User: The target is a uroporphyrinogen decarboxylase (URO-D) domain-containing protein from Chloroflexota.

Target sequence: MISPTIFENFVAPYDADLIAAAHEAGQRIVYHTCGGMMPILETIAAMQPDAMETFTPKAMGGDVRLAEAKRRIGDKVCMIGSFDQFHNFMNCSEADTRAAVRRAFADAGEGGGFILSPSDHFFDADPTLIAAFADEARACVYN

Starting nanobody, numbered sequentially: QVQLQESGGGLVQAGGSLRLSCAASGNTRGIYVMGWYRQAPGKEREFVAAINNRDMTFYADSVKGRFTISRDNAKNTVYLQMNSLKPEDTAVYYCASYGRLYWGQGTQVTVSS

Structure prediction before any mutation:
């Protein structure tokens, strides 16, 4: 996890300039961070990337509380990610997978601007759970 | 080159108010965000508030509803109005810019209970 001081002194200045340059070139940009996001959410959002990712949950080693992140910055930047594919694409029931999808949309779906996505790559997923994820996500309705 | 000069810090009773100012001098071309960060002894620096070149404002949850960031483009100055101050707001407050990185020297805010 990068400290807020290290992020603010050494990372954010370059990222802000890169985002501005991308926009001047007519491009959209997704801002990716690894490690802790919660202390730096607003600093990133103020730079106005078109979206932020991956909002990695605690069960996968991140620090994100999705509903809190949505409340703090979700009306100002598109949010992508948050789904714990390690625990919900294998070794669980289809009902468990569907409940995890519904929880993510309950946490971040209101108002739109949220794209549910796995938080990392995966290989050993159960195809029926992936299908359940997709089916349940299509049933979730933004307000 | 840009220099950021903070002012307005001091000692205040809980429940009181202070207004911090951050005056930017020099060539401000390429600065897209101005903001305030704070650092209490023994803690990491934390975000307080920011305003960008589209006049969007951002606040840390701990200060939302109590602090207001604004700017005066004619004076190249950003303000932080701090109301309903609490002892946990005690910190050195730093002004910062992004697009081109500059930091002020910091101004002490002390809130007594």
């Amino acid at each position: 996890m990068i400290s807020p001081t290290i992020f603010e002194n050494f990372v954010a200045p370059y990222d802000a300039d890169l985002i501005a340059a991308a926009h001047e070139a007519g491009q959209r940009i997704v801002y990716h961070t690894c490690g802790g996001m919660m202390p730096i959410l607003e600093t990133i959002a103020a730079m106005q990337p078109d979206a932020m990712e991956t909002f990695t949950p605690k069960a996968m080693g991140g620090d994100v509380r999705l509903a809190e992140a949505k409340r703090r910055i979700g009306d100002k930047v598109c949010m992508i990610g948050s789904f714990d594919q390690f625990h919900n694409f294998m070794n669980c029931s289809e009902a468990d997978t569907r409940a995890a999808v519904r929880r993510a949309f309950a946490d971040a779906g209101e108002g739109g601007g949220f794209i549910l996505s796995p938080s990392d790559h995966f290989f050993d997923a159960d195809p029926t759970l992936i299908a359940a994820f997709a089916d349940e996500a299509r049933a979730c309705v933004y307000n | 080159q840009v220099q950021l000069q903070e002012s307005g810090g001091g000692l205040v009773q809980a429940g009181g108010s202070l207004r911090l100012s951050c005056a930017a001098s020099g060539n401000t071309r390429g600065i897209y965000v101005m903001g305030w960060y704070r650092q209490a002894p023994g803690k990491e620096r934390e975000f307080v508030a920011a305003i960008n070149n589209r006049d969007m404002t951002f606040y840390a949850d701990s200060v939302k509803g109590r602090f207001t960031i604004s700017r005066d483009n004619a004076k190249n100055t950003v303000y932080l109005q701090m109301n309903s101050l609490k002892p946990e707001d005690t910190a050195v407050y730093y002004c910062a810019s992004y697009g081109r990185l500059y930091w002020g020297q910091g101004t002490q805010v002390t809130v007594s209970s």

Model: Every structure and outcome here is a computational prediction, and none comes from an assay.

User: What does Tyr98Trp do? The binder's Tyr98, in CDR3, rests on the target's Ala12 and Pro13.

Model: It is predicted to be harmless but brings no gain, so the starting design remains the reference. Tryptophan covers the same two residues, suggesting that this nonpolar patch accepts a larger ring.

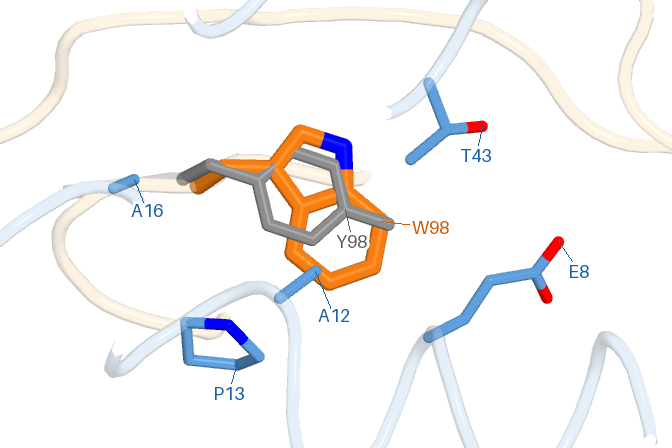
Tyr98Trp near target Ala12 and Pro13, with the old side chain gray, the new one orange and target residues blue. The close-ups each come from a single predicted structure, whose polar contacts are dashed; some don't hold up in repeat predictions, and the text doesn't count them.

User: In CDR2, Asn52 hydrogen-bonds to the backbone of target Ala46. What about Asn52Phe?

Model: Predicted affinity decreases sharply, and the complex cannot be modelled reliably. A phenyl ring cannot make that hydrogen bond and may be too bulky here.

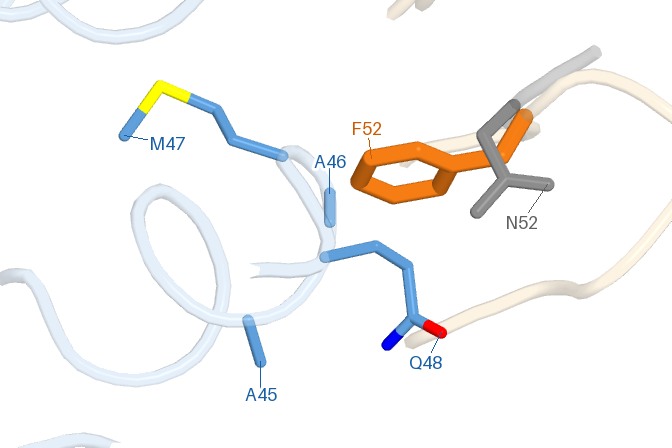
Asn52Phe, laid onto the earlier design's pose, beside target Ala46 and Gln48.

User: Phe58, also in CDR2, lies against target Ala45, Ala46 and Lys76. How does Phe58Leu fare?

Model: It is predicted to be very damaging, leaving no dependable binding orientation. Leucine is hydrophobic too, but probably cannot span both alanines and the lysine's carbon chain as a flat ring does.

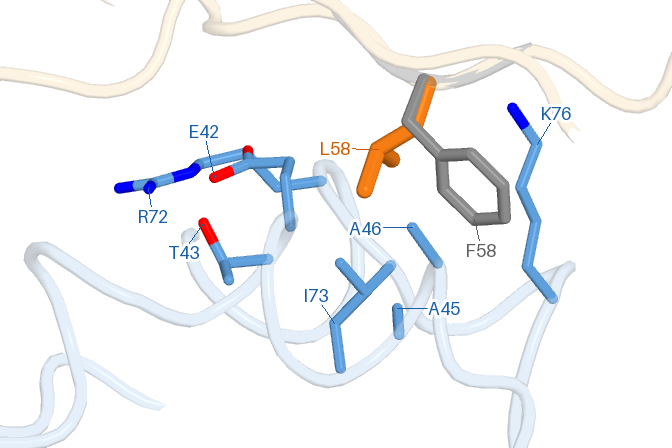
Phe58Leu, superimposed on the earlier pose, near target Ala45, Ala46 and Lys76.

User: Back at the tyrosine over target Ala12 and Pro13, what happens with Tyr98Thr?

Model: This is expected to reduce affinity greatly. No convincing complex emerges, perhaps because threonine is too short to cover the patch.

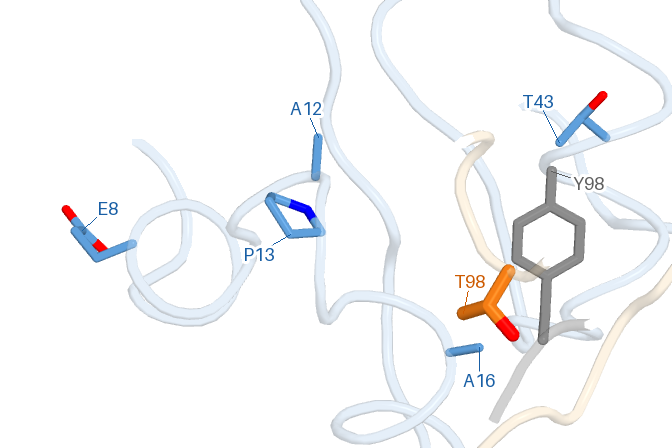
Tyr98Thr with target Ala12, Pro13 and their neighbors.

User: And Asn52Glu, replacing the amide that bonds to the target's Ala46 backbone?

Model: It is predicted to be severely harmful, and the binder's placement becomes uncertain. Glutamate is longer, charged and normally unable to donate a hydrogen bond. With the phenylalanine result, this suggests a need for a compact polar group.

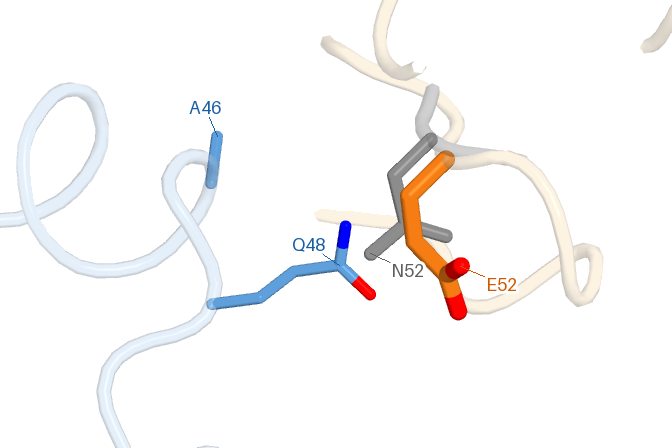
Asn52Glu next to target Ala46 and Gln48.

User: Tyr98Phe removes the hydroxyl from the ring on target Ala12 and Pro13. What follows?

Model: Predicted affinity increases, and this variant becomes the reference. The ring keeps both contacts, so they don't explain the gain. Possibly the hydroxyl was costly to shield from water.

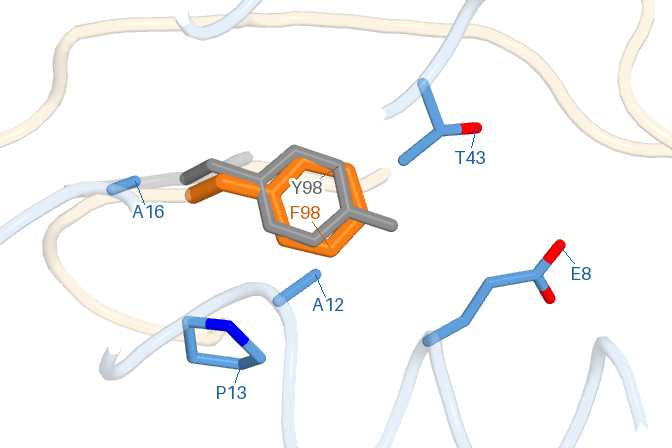
Tyr98Phe alongside target Glu8, Ala12, Pro13 and Thr43.

User: In this reference, Val33 of CDR1 touches target Ala46 and Met47. What about Val33Glu?

Model: The substitution is predicted to be highly damaging, with no trustworthy arrangement of the two proteins. It probably forces a charge against a nonpolar surface that offers no compensating partner.

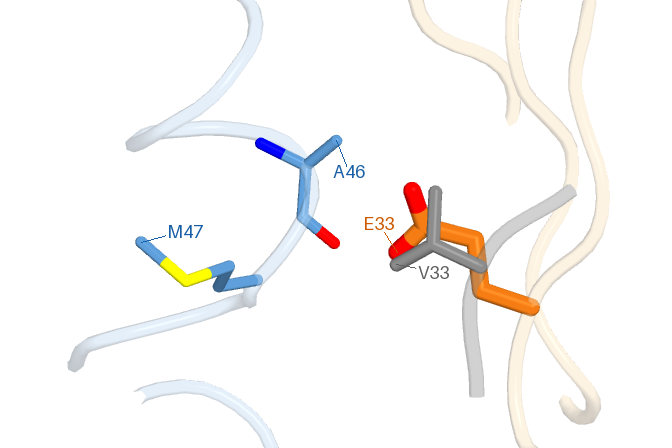
Val33Glu facing target Ala46 and Met47.

User: Leu101 in CDR3 contacts target Asn9 and Pro13. How does Leu101Val compare?

Model: It is predicted to be tolerated, and the reference stands. Valine keeps only Pro13, so this position's contact with Asn9 seems dispensable.

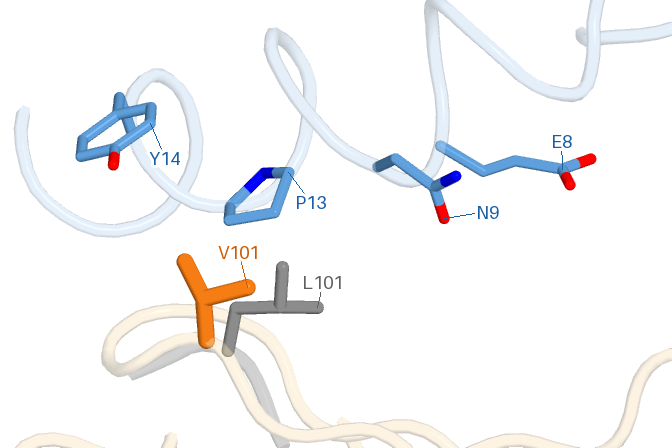
Leu101Val near target Asn9 and Pro13.

User: Tyr59 in CDR2 only grazes target Glu42. What does Tyr59Arg do?

Model: Predicted affinity is about the same. Arginine also just brushes Glu42 and forms no salt bridge, so the opposite charges are probably too poorly placed to help.

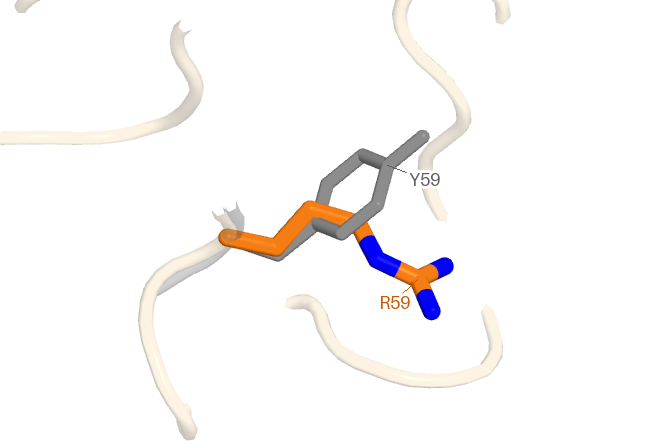
Tyr59Arg, with no target residue close enough to be drawn.

User: What about Leu101Phe, where leucine meets target Asn9 and Pro13?

Model: It is predicted to be harmless, without improving on the reference. Phenylalanine touches the same pair, and its extra bulk apparently adds little.

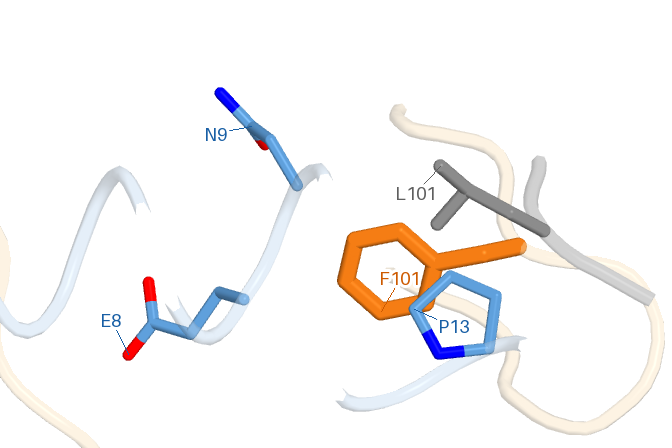
Leu101Phe beside target Glu8, Asn9 and Pro13.

User: Gly30 in CDR1 has no lasting contact with the target. And Gly30Ser?

Model: Affinity is expected to stay level. Serine makes no steady contact either, and the loop seems to accommodate a small side chain.

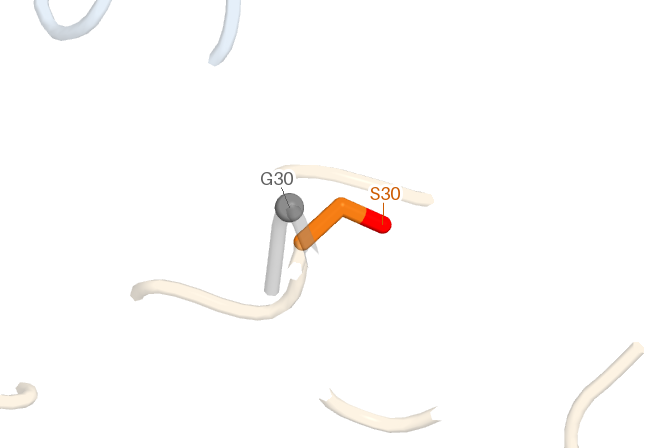
Gly30Ser, with no target residue within drawing range.

User: Met56 in CDR2 leans on target Gln48 and Lys76. How does Met56His do?

Model: Predicted affinity decreases, so methionine stays. Histidine holds neither contact, probably because its shorter, stiffer side chain cannot settle along these two long residues.

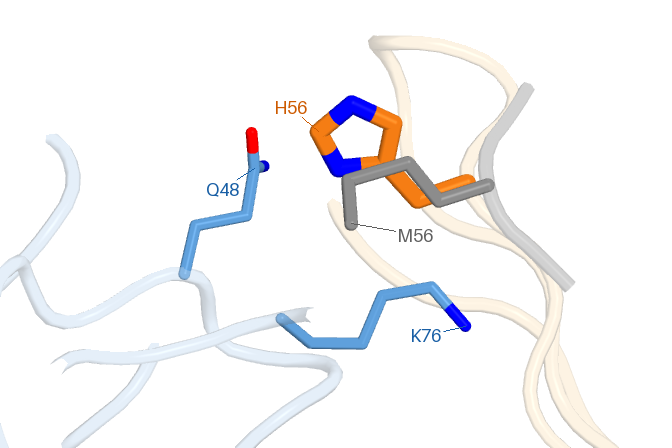
Met56His with target Gln48 and Lys76.

User: Tyr32 in CDR1 sits on target Ala20. What is the effect of Tyr32Val?

Model: It is expected to enhance affinity, and it joins Phe98 in the reference. Valine packs against target Ala16 instead, one helical turn away, while the binder's Arg54 gains a hydrogen bond to target His23. The smaller side chain may let the loops settle more snugly.

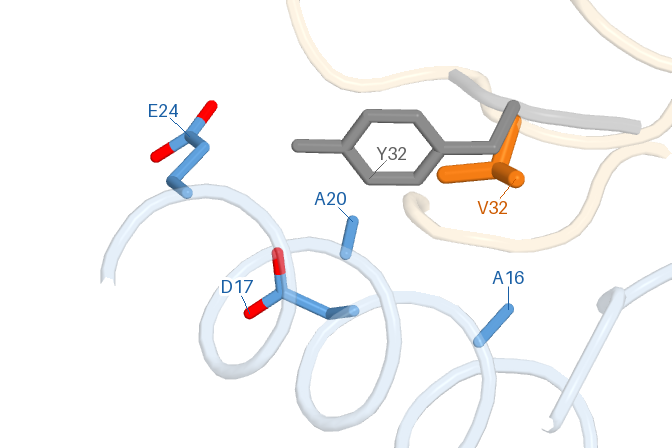
Tyr32Val near target Ala16, Asp17 and Ala20.

User: Given that bond between Arg54 in CDR2 and target His23, what does Arg54Lys do?

Model: It is predicted to be tolerated, though arginine is retained. Lysine only skims target His23 and Gln48, which suggests that the His23 bond is not essential and may not explain the gain from Val32.

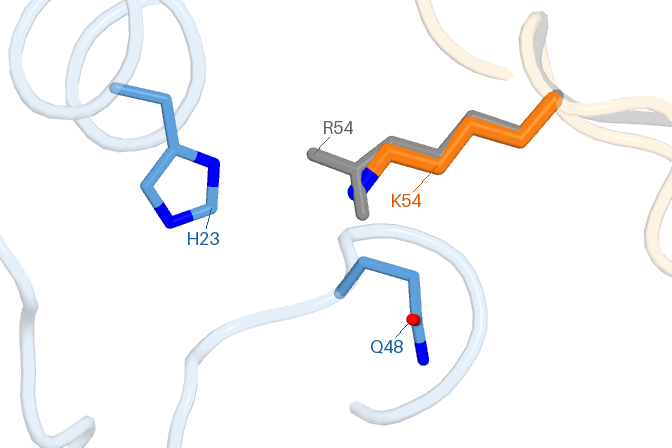
Arg54Lys beside target His23 and Gln48.

User: Phe98 now touches target Glu8, Ala12 and Pro13. What about Phe98Gln?

Model: Predicted affinity decreases steeply. Glutamine makes only glancing contact with target Ala12, Pro13 and Ala16. The binder's Val33 also loses target Met47, and its framework Arg45 loses a salt bridge to Glu8 and a hydrogen bond to Asn9. An aromatic ring at 98 seems to steady the surrounding interface.

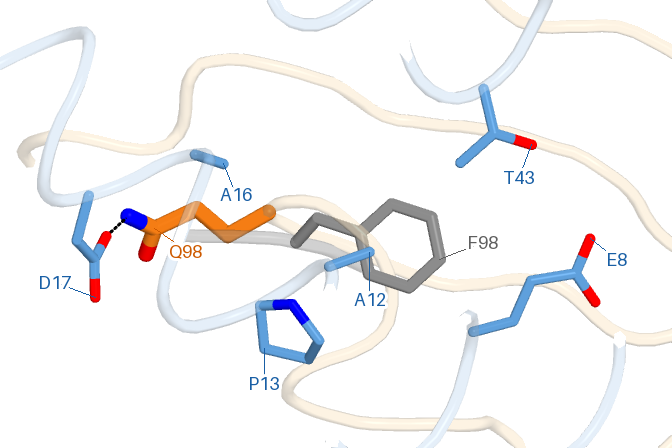
Phe98Gln near target Ala12, Pro13 and Ala16.

User: How does Val33Ile change things, where valine rests on target Ala46 and Met47?

Model: It is predicted to be harmless, and the reference keeps valine. Isoleucine preserves both contacts. Set against glutamate, this suggests that nonpolar character matters more than exact size.

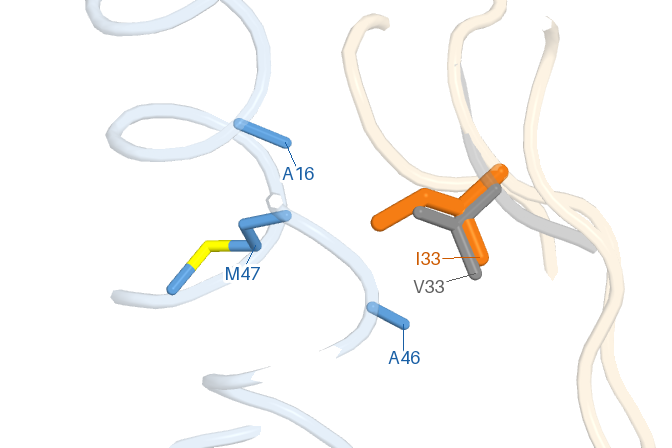
Val33Ile with target Ala16, Ala46 and Met47.

User: Val32 contacts target Ala16. What happens with Val32Arg?

Model: It is expected to reduce affinity, so Val32 stays. Arginine forms a salt bridge with target Asp17 and touches Ala20, but the binder's Arg54 loses its bond to His23. Like tyrosine, arginine may be too large for a close fit, and the salt bridge apparently does not compensate.

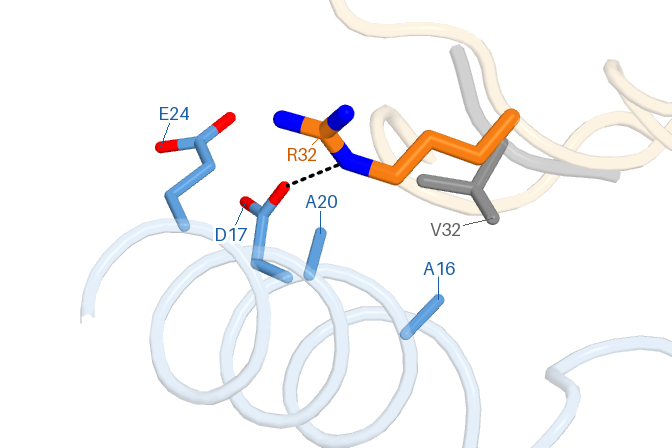
Val32Arg near target Ala16, Asp17 and Ala20.

User: And Leu101Pro, replacing the leucine on target Asn9 and Pro13?

Model: It is predicted to be advantageous and enters the reference. Proline packs against target Pro13 and Tyr14, while the binder's Phe98 trades its contact with Glu8 for one with Thr43. Since valine and phenylalanine made little difference, the benefit may come from proline restraining CDR3 in a shape that fits.

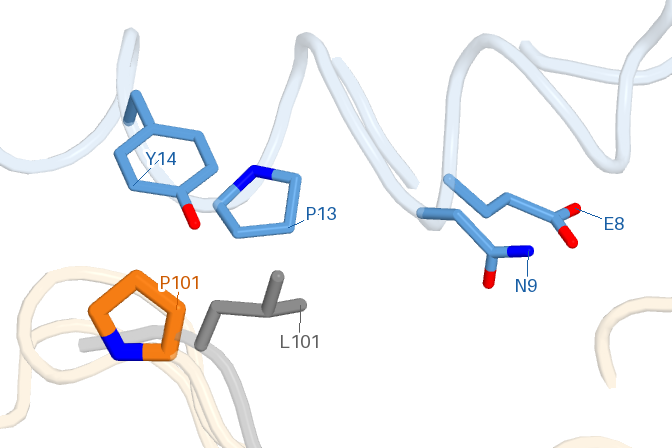
Leu101Pro beside target Asn9, Pro13 and Tyr14.

User: Which design is best overall, and what does this target want from a binder?

Model: The best carries Tyr32Val + Tyr98Phe + Leu101Pro. Its interface is modelled with confidence, and its predicted affinity is far above that of the starting design.

Final sequence: QVQLQESGGGLVQAGGSLRLSCAASGNTRGIVVMGWYRQAPGKEREFVAAINNRDMTFYADSVKGRFTISRDNAKNTVYLQMNSLKPEDTAVYYCASFGRPYWGQGTQVTVSS

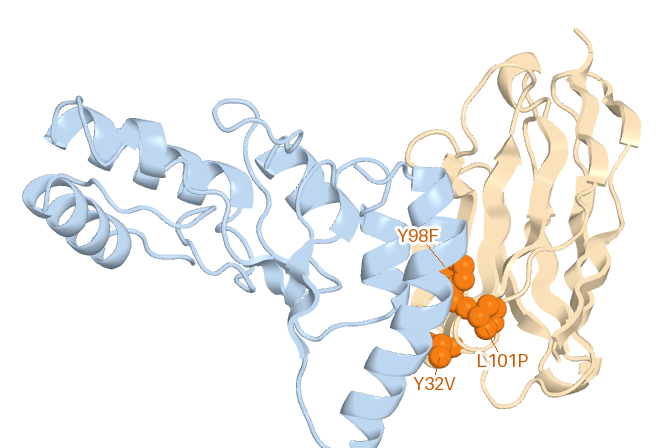
The final complex, with the target pale blue, the binder pale orange and side chains that differ from the start as orange spheres.

The predictions favor nonpolar side chains fitted to two helical patches. Over target Ala12 and Pro13, binder position 98 needs an aromatic ring, preferably phenylalanine, with proline at 101 reaching Pro13 and Tyr14. Around target Ala45, Ala46 and Met47, they favor valine or isoleucine at 33, phenylalanine at 58 and asparagine at 52 to bond with the backbone. Alongside these patches, Met56 suits target Gln48 and Lys76, and a compact Val32 suits Ala16.

The binder's framework also contributes: Tyr37, Arg45 and Trp103 engage target Glu8, Asn9 and Thr43, Phe47 meets Glu42, and Asp61 pairs with Arg71. None of these was varied, so their importance is untested. Binder positions 30, 54 and 59 each accept the one substitution tried.

The predictions argue against threonine or glutamine at 98, a negative charge at 33, bulk or charge at 52, losing the ring at 58, histidine at 56 and a large side chain at 32, even one that adds a salt bridge.